Researcher: The surface our nanobody covers on ThiS, a bacterial sulfur carrier protein, is a patch of mostly hydrophobic strand residues, bordered by loops and acidic side chains. Both chains are numbered sequentially, with no antibody scheme.

The target is MPKTEGGGNKLKTENTINIEINTTPFQVAKQSTVESALTEFNAKPPYAVLLNEQFLPNSLYPRTRLTEGDKLEVISAIQGG

The starting binder is QVQLQESGGGLVQAGGSLRLSCAASGNTSGILLSGWYRQAPGKEREFVASINWNGITKYADSVKGRFTISRDNAKNTVYLQMNSLKPEDTAVYYCAVLRLEDPESDDFQQYWGQGTQVTVSS

The two are predicted to dock like this:
Amino acid sequence: MPKTEGGGNKLKTENTINIEINTTPFQVAKQSTVESALTEFNAKPPYAVLLNEQFLPNSLYPRTRLTEGDKLEVISAIQGG
Amino acid sequence: QVQLQESGGGLVQAGGSLRLSCAASGNTSGILLSGWYRQAPGKEREFVASINWNGITKYADSVKGRFTISRDNAKNTVYLQMNSLKPEDTAVYYCAVLRLEDPESDDFQQYWGQGTQVTVSS
């Protein structure tokens, strides 16, 4: 039996989902919310969020659960761009 | 607040082309993203294309290579050039913009147009 990769926890593969944040692959626990994913991503306000190309108001972040293959886009509202 | 008006829809034969326009009026400063969505009868509204304030574009896989989004900032107008149209492109097309309402806060608002019908006959 080879060693588990990365010293892993089987929760990494069986209890996680794969999403993208700003086109970068990202792995989160099953049942994660958009809010928890933004915290793990370390998103810095002010920003807007699209979930699968749909605008998501910030009031919905704690109640919106992610699913396998979801695509988040965090759009920074920077001055002077 | 922003008002959006789509135009340019209509009936076209498969293989044909249409150009949609979305004219924005009102307070158009602070628009971060402009885009097109469509809704066919009995289906959910789906993303078609977007262009951000830096000019970066995105397209749904189903339209990539056939549709082109562009913008004329002097006219506050966003365009969708639709080429090689298929019956599957038949839908009401909606323009949407995402605007930062207050730079001092995380206050964003999405605005929608009323839609323009595109019908592609076989």
């Amino acid at each position: 039996m080879p060693k588990t990769e990365g010293g892993g926890n089987k929760l990494k593969t069986e209890n996680t989902i794969n999403i993208e944040i700003n086109t970068t692959p990202f792995q989160v626990a099953k049942q994660s919310t958009v809010e928890s994913a933004l915290t793990e991503f370390n998103a810095k306000p002010p920003y807007a969020v699209l979930l699968n190309e749909q605008f998501l108001p910030n009031s919905l972040y704690p109640r919106t659960r992610l699913t396998e293959g979801d695509k988040l886009e965090v759009i920074s509202a920077i001055q002077g761009g | 607040q922003v008002q959006l008006q789509e135009s340019g829809g209509g009936l076209v034969q498969a293989g044909g082309s249409l150009r949609l326009s979305c004219a924005a009026s009102g307070n158009t400063s602070g628009i971060l993203l402009s885009g097109w969505y469509r809704q066919a009868p009995g289906k959910e509204r789906e993303f078609v294309a977007s262009i951000n304030w830096n000019g970066i574009t995105k397209y749904a896989d189903s339209v990539k290579g056939r549709f082109t989004i562009s913008r004329d900032n002097a006219k506050n107008t966003v365009y969708l050039q639709m080429n090689s149209l298929k019956p599957e492109d038949t839908a009401v097309y909606y323009c949407a913009v995402l605007r930062l309402e207050d730079p001092e806060s995380d206050d964003f608002q999405q605005y929608w147009g009323q839609g323009t019908q595109v019908t592609v006959s076989s």

Modeller: All the structures and binding outcomes here are computational estimates, and none has been measured. Initially, the binder's CDR3 lies over target P46, Y47, A48, F55 and A77, CDR1 touches target L50, and CDR2 reaches the target's tail and its glutamates E53 and E73. Each mutant is built on and compared with the reference, the best design so far.

Researcher: Does D106N, in the binder's CDR3, raise binding?

Modeller: It does, in the prediction, and this becomes the reference. Asparagine keeps aspartate's hydrogen bonds to the target's Y47 backbone and N58, though it stops touching P46. Binder L98 now meets target A48, and the binder's S105 backbone bonds to target N58. A neutral amide may be easier to bury than a charge.

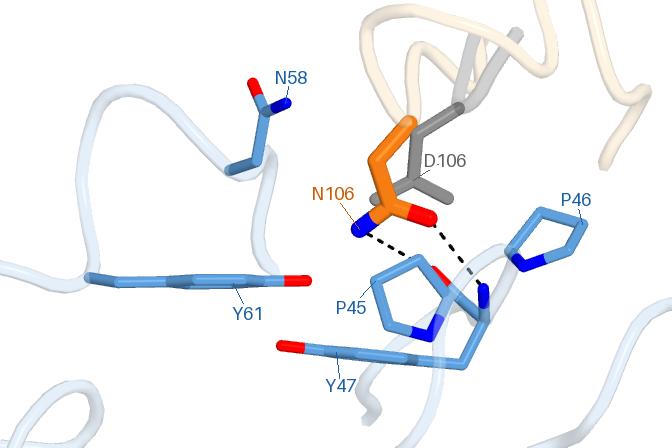
D106N near target P46, Y47 and N58, with the old side chain gray, the new one orange and target residues blue. These views use one predicted model apiece and draw its polar contacts as dashes; the discussion ignores those that don't recur across predictions.

Researcher: If we introduce F108Y in CDR3, should we expect improvement?

Modeller: No, expect a decline. Phenylalanine nestles among target P46, Y47, A48, F55 and A77. Tyrosine loses P46 and A77, and new contacts elsewhere don't compensate. Its hydroxyl probably suits this nonpolar spot poorly.

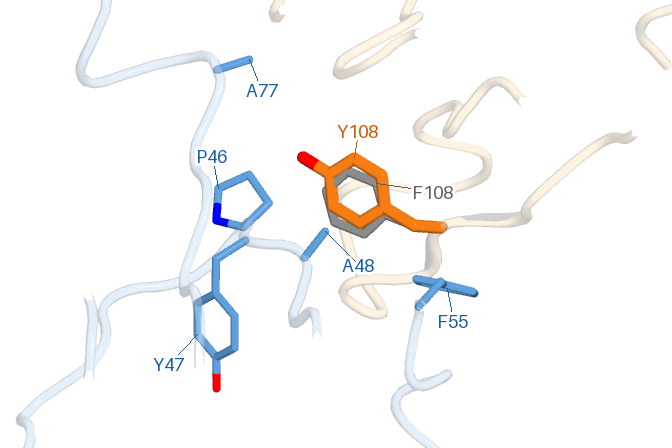
F108Y among target P46, Y47, A48, F55 and A77.

Researcher: Do L32I and L33Y together, in CDR1, leave affinity intact?

Modeller: Predicted affinity actually increases, so both enter the reference. Residue 32 still touches target I75 and A77, while tyrosine 33 extends leucine's contact with target L50 to I75. Binder N52 also reaches I75, though binder L98 leaves target A48. Fuller coverage of I75 may help, but neither mutation can take the credit alone.

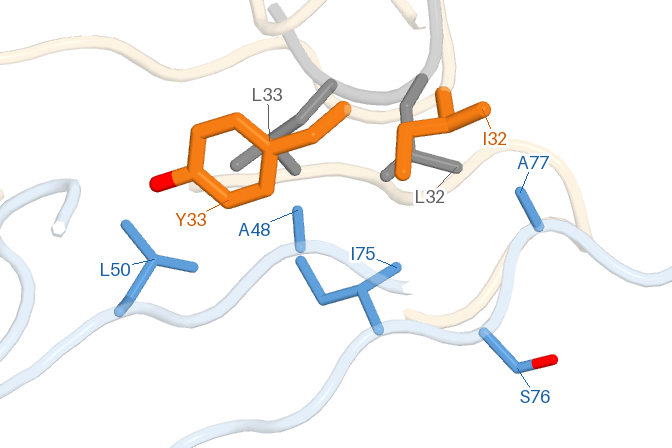
L32I and L33Y beside target L50, I75 and A77.

Researcher: Tell me whether P103F, in CDR3, raises binding.

Modeller: It doesn't; predicted binding is flat, so proline stays. Proline only grazes target P46, whereas phenylalanine rests against P46 and I78. That extra contact brings no evident benefit.

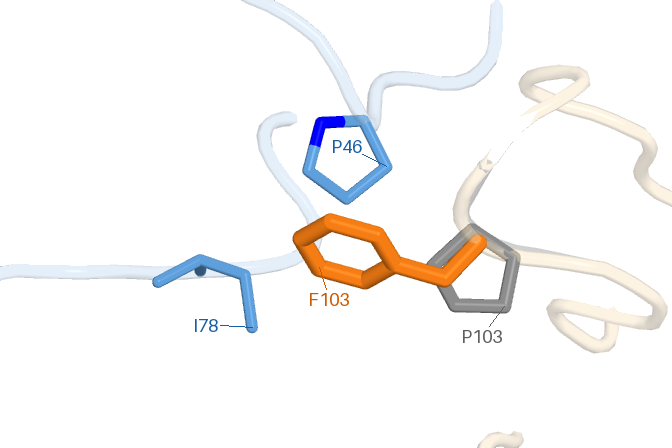
P103F with target P46 and I78.

Researcher: Should we expect a better binder with W53F in CDR2 plus L98Y in CDR3?

Modeller: No, expect a steep decline. Tryptophan hydrogen-bonds to the target's S76 backbone and touches I78 and Q79. Phenylalanine has no donor for that bond and lies against I75 and I78. Tyrosine 98 keeps leucine's partners, target L50 and F55, but binder N52 loses target I75 and binder F108 loses target P46. Either mutation could be responsible.

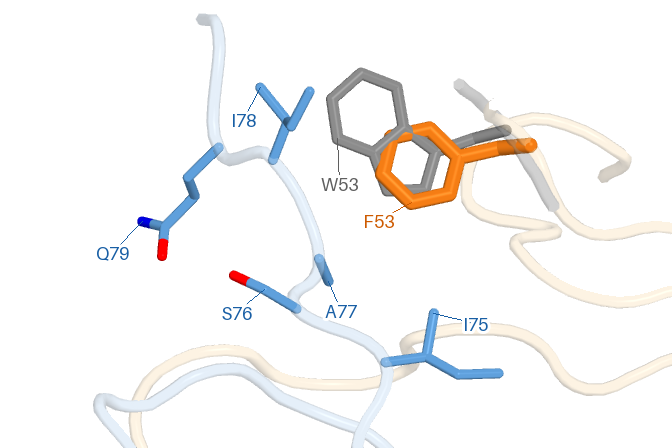
W53F near target I75, S76, I78 and Q79.

Researcher: Does L98I preserve affinity?

Modeller: Affinity is predicted to rise, and this is the new reference. Isoleucine contacts the same target L50 and F55, and binder P103 settles against target P46. Branching nearer the backbone may fit better or steady CDR3, though the contacts hardly explain the gain.

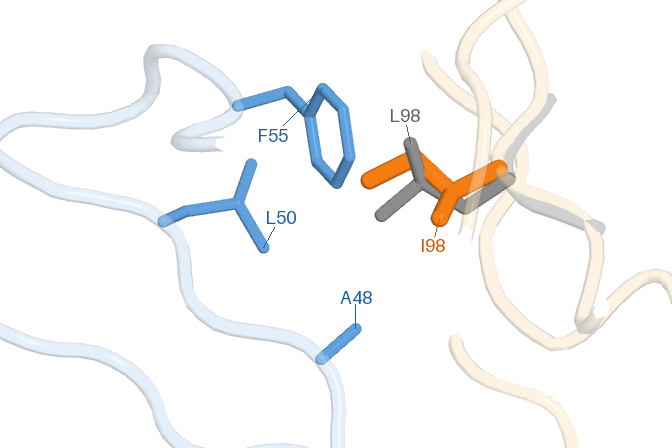
L98I beside target A48, L50 and F55.

Researcher: Is binding any higher with P103T?

Modeller: It isn't; the prediction is level, and we keep proline. Threonine touches target P46 just as proline does, so that contact apparently doesn't require a ring.

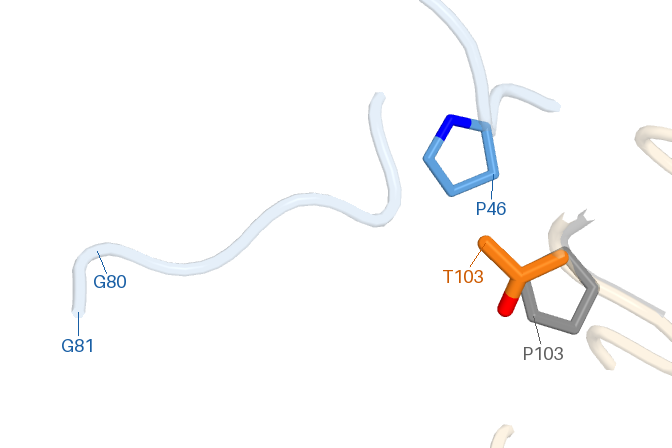
P103T near target P46, G80 and G81.

Researcher: Would L100F, also in CDR3, improve the binder?

Modeller: No, a decline is expected. Phenylalanine keeps leucine's contact with target P46 and adds A77, but binder P103 comes away from P46. The larger ring may crowd its own loop.

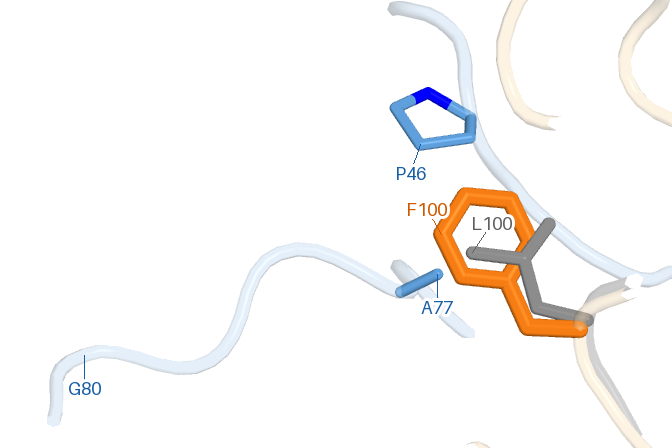
L100F with target P46, A77 and G80.

Researcher: Does affinity survive Y33N?

Modeller: Yes, modelled affinity is intact, though without a gain tyrosine stays. Asparagine holds on to target I75 and gives up L50. An aromatic ring here seems dispensable, perhaps because binder I98 also covers L50.

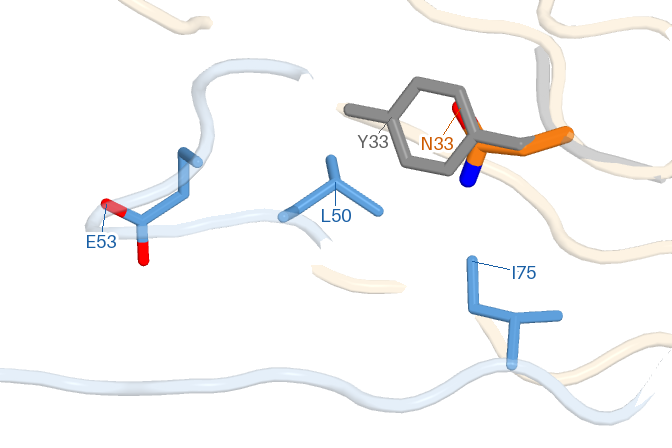
Y33N near target L50, E53 and I75.

Researcher: Say whether F108I raises binding.

Modeller: It doesn't; it lowers predicted binding sharply. Isoleucine retains target Y47, A48 and F55 but misses P46 and A77, and binder S105 loses its bond to target N58. Being hydrophobic is apparently not enough without the ring's flat reach.

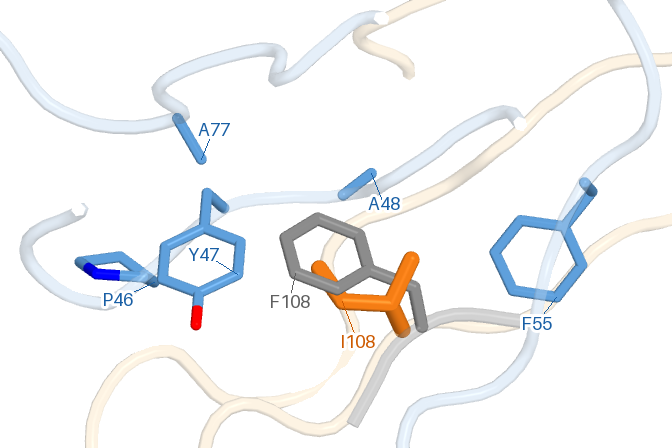
F108I among target P46, Y47, A48, F55 and A77.

Researcher: If we combine W53F with F108N, should we expect improvement?

Modeller: No, expect a large drop. Residue 53 again loses the bond to target S76, now touching A77 and Q79. Asparagine 108 bonds to the target's Y47 backbone and still meets A48 and F55, but abandons P46 and A77. Lost nonpolar packing is a plausible cause, though the two mutations can't be separated.

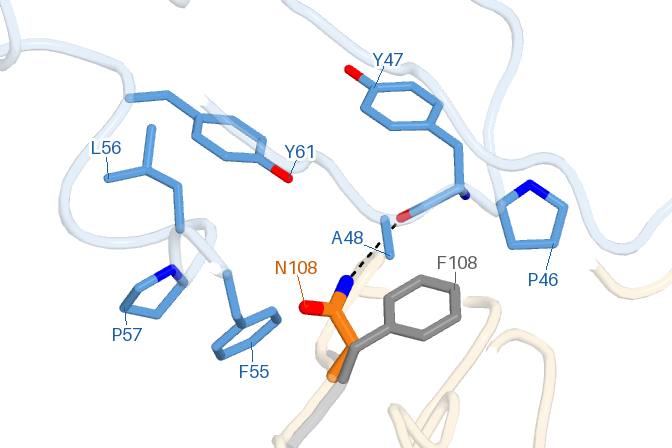
F108N near target P46, Y47, A48 and F55.

Researcher: Does Y33W with K58R, in CDR2, leave affinity intact?

Modeller: Yes, computed affinity is about the same, and the reference stands. Tryptophan covers target L50 and I75 as tyrosine does. Lysine forms salt bridges with target E53 and E73, while arginine pairs with E73 alone and lies against it. Both may be harmless, or their effects may cancel.

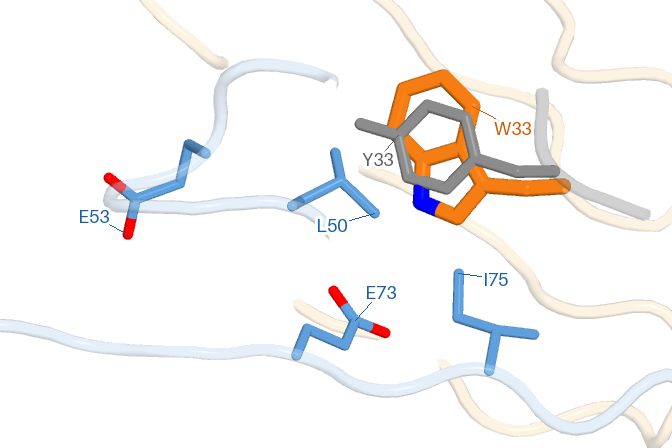
Y33W near target L50, E53, E73 and I75.

Researcher: Do I98Y and L100F together raise binding?

Modeller: They don't; predicted binding falls a long way. Tyrosine keeps target L50 and F55 and adds a bond to the F55 backbone, but residue 100 leaves target P46 and finds no stable partner. Binder N52 loses target I75, and binder K58 loses target E53. L100F alone costs less, which suggests the bulky tyrosine adds to the damage.

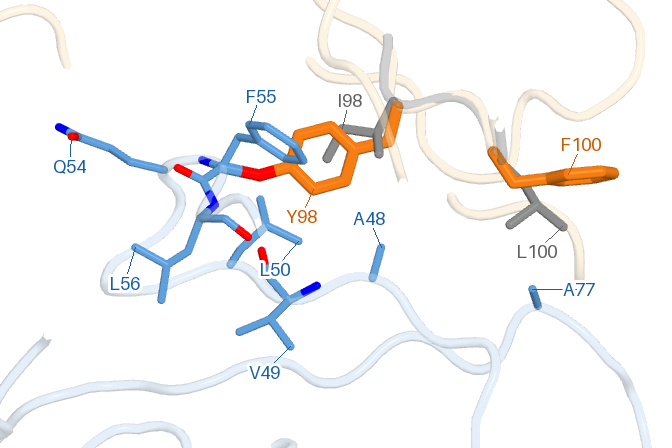
I98Y and L100F near target A48, L50, F55 and A77.

Researcher: Should we expect F108W to improve the binder?

Modeller: No, expect weaker binding. Tryptophan keeps all of phenylalanine's partners and even bonds to the target's Y47 backbone, while binder P103 loses target P46. The contacts explain this poorly; the ring may simply be too large.

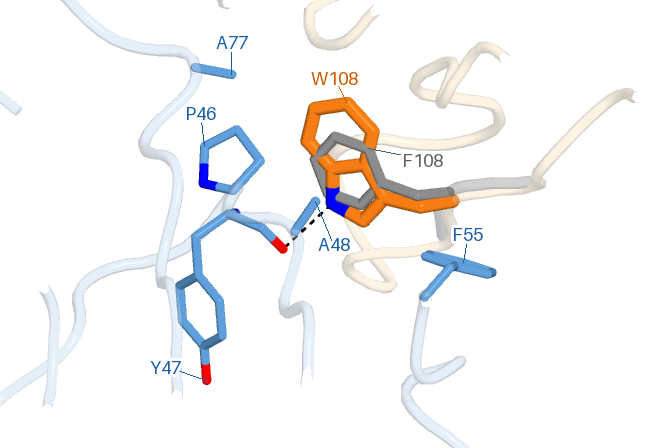
F108W among target P46, Y47, A48, F55 and A77.

Researcher: Does affinity hold with P103I?

Modeller: No, predicted affinity drops steeply, and the binder shifts on the target. Residue 103 moves from target P46 to Y47, A48 and F55, where the reference places binder F108. Binder S105 and N106 lose their hydrogen bonds to the target, which probably outweighs the new packing.

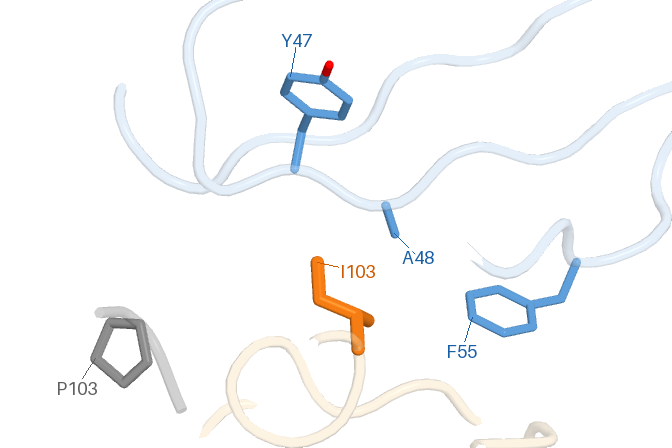
P103I with target Y47, A48 and F55, the old binder overlaid on the new pose.

Researcher: Tell me whether I32N raises binding.

Modeller: It doesn't; the model has it lower. Isoleucine rests on target I75, whereas asparagine touches A77 instead. Binder W53 trades target Q79 for I78, and binder P103 leaves target P46. A polar amide likely makes a poor partner for I75.

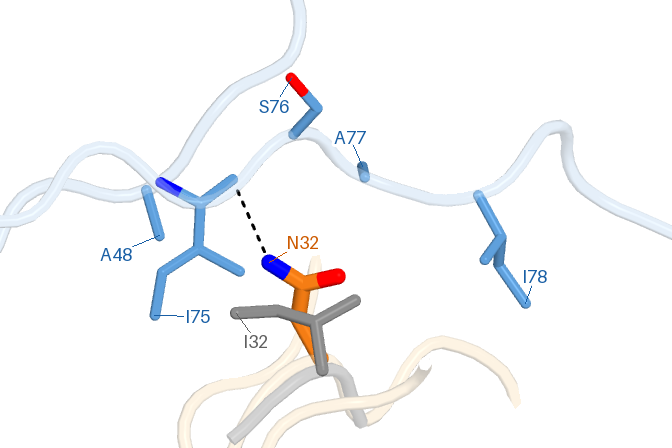
I32N near target I75, A77 and I78.

Researcher: If we introduce P103L, is improvement likely?

Modeller: No, expect a severe decline. Leucine also leaves target P46 for Y47, A48 and F55. The binder loses its hold through N52 on target I75, K58 on E53 and I98 on L50. These aliphatic side chains may draw the loop into a poorer arrangement, but size or hydrophobicity alone can't explain it, since phenylalanine is tolerated.

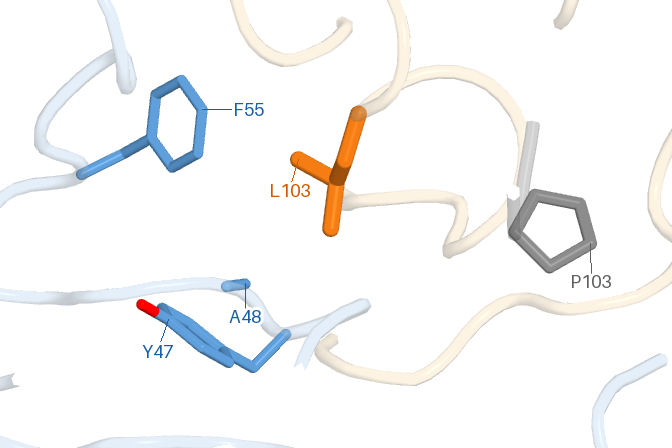
P103L with target Y47, A48 and F55, the old binder overlaid on the new pose.

Researcher: Does N52T, in CDR2, leave affinity intact?

Modeller: Yes, it is predicted to hold, with no gain to carry forward. Threonine keeps the contact with target I75 but lacks asparagine's hydrogen bond to E73, so that bond seems to contribute little.

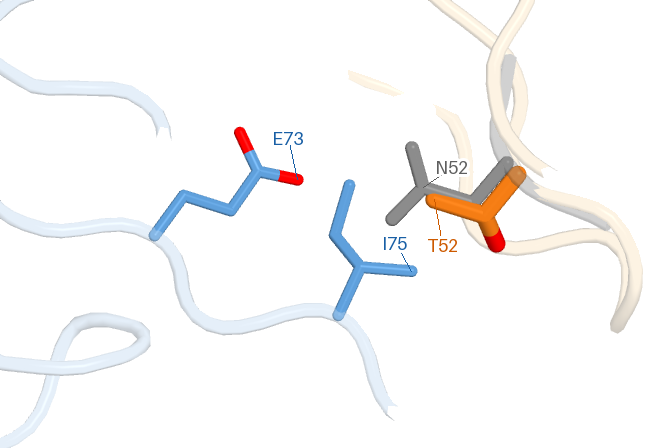
N52T beside target E73 and I75.

Researcher: Does S105F, in CDR3, raise binding?

Modeller: It doesn't; computed binding is flat, and serine stays. Either residue bonds to target N58 through its own backbone, which probably explains why the side chain matters so little.

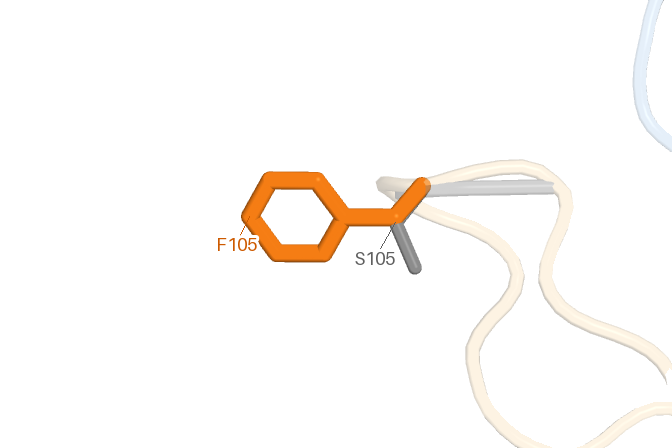
S105F, with no target residue near enough to be drawn.

Researcher: Which design comes out best overall?

Modeller: The one carrying L32I, L33Y, L98I and D106N. It is predicted to bind far better than the start, with a confidently modelled interface.

Its sequence is QVQLQESGGGLVQAGGSLRLSCAASGNTSGIIYSGWYRQAPGKEREFVASINWNGITKYADSVKGRFTISRDNAKNTVYLQMNSLKPEDTAVYYCAVIRLEDPESNDFQQYWGQGTQVTVSS

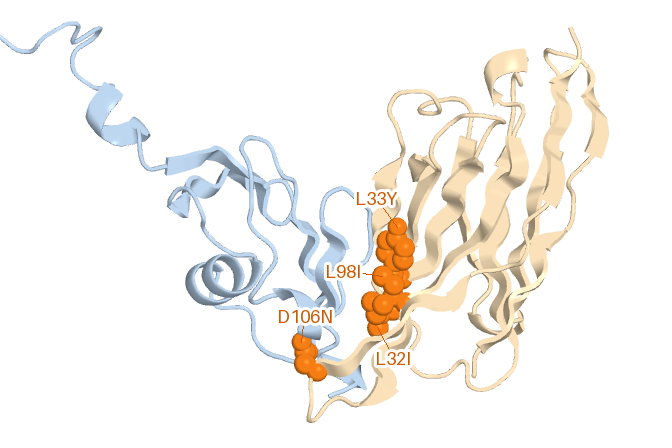
The final complex, with the target pale blue, the binder pale orange and side chains that differ from the start as orange spheres.

Researcher: So what does this target want from a binder?

Modeller: The predictions favor closely fitted hydrophobic side chains with hydrogen bonds around them. On the binder, that means phenylalanine at 108 against target P46, Y47, A48, F55 and A77, isoleucine at 98 on target L50 and F55, leucine at 100 on target P46, and a nonpolar residue at 32 on target I75. Neutral asparagine is preferred to aspartate at 106, bonding to target Y47 and N58.

Binder W53 is worth keeping for its bond to target S76, although it is only ever replaced alongside another mutation. Binder K58 pairs with the target's glutamates, and framework Y37 and F47 meet target E53, but the need for them is untested. Positions 33, 52 and 105 look tolerant.

The predictions argue against tyrosine, tryptophan or isoleucine at 108, phenylalanine at 100, asparagine at 32, isoleucine or leucine at 103, and probably tyrosine at 98. On this surface they favor fit over added bulk or extra hydrogen bonds.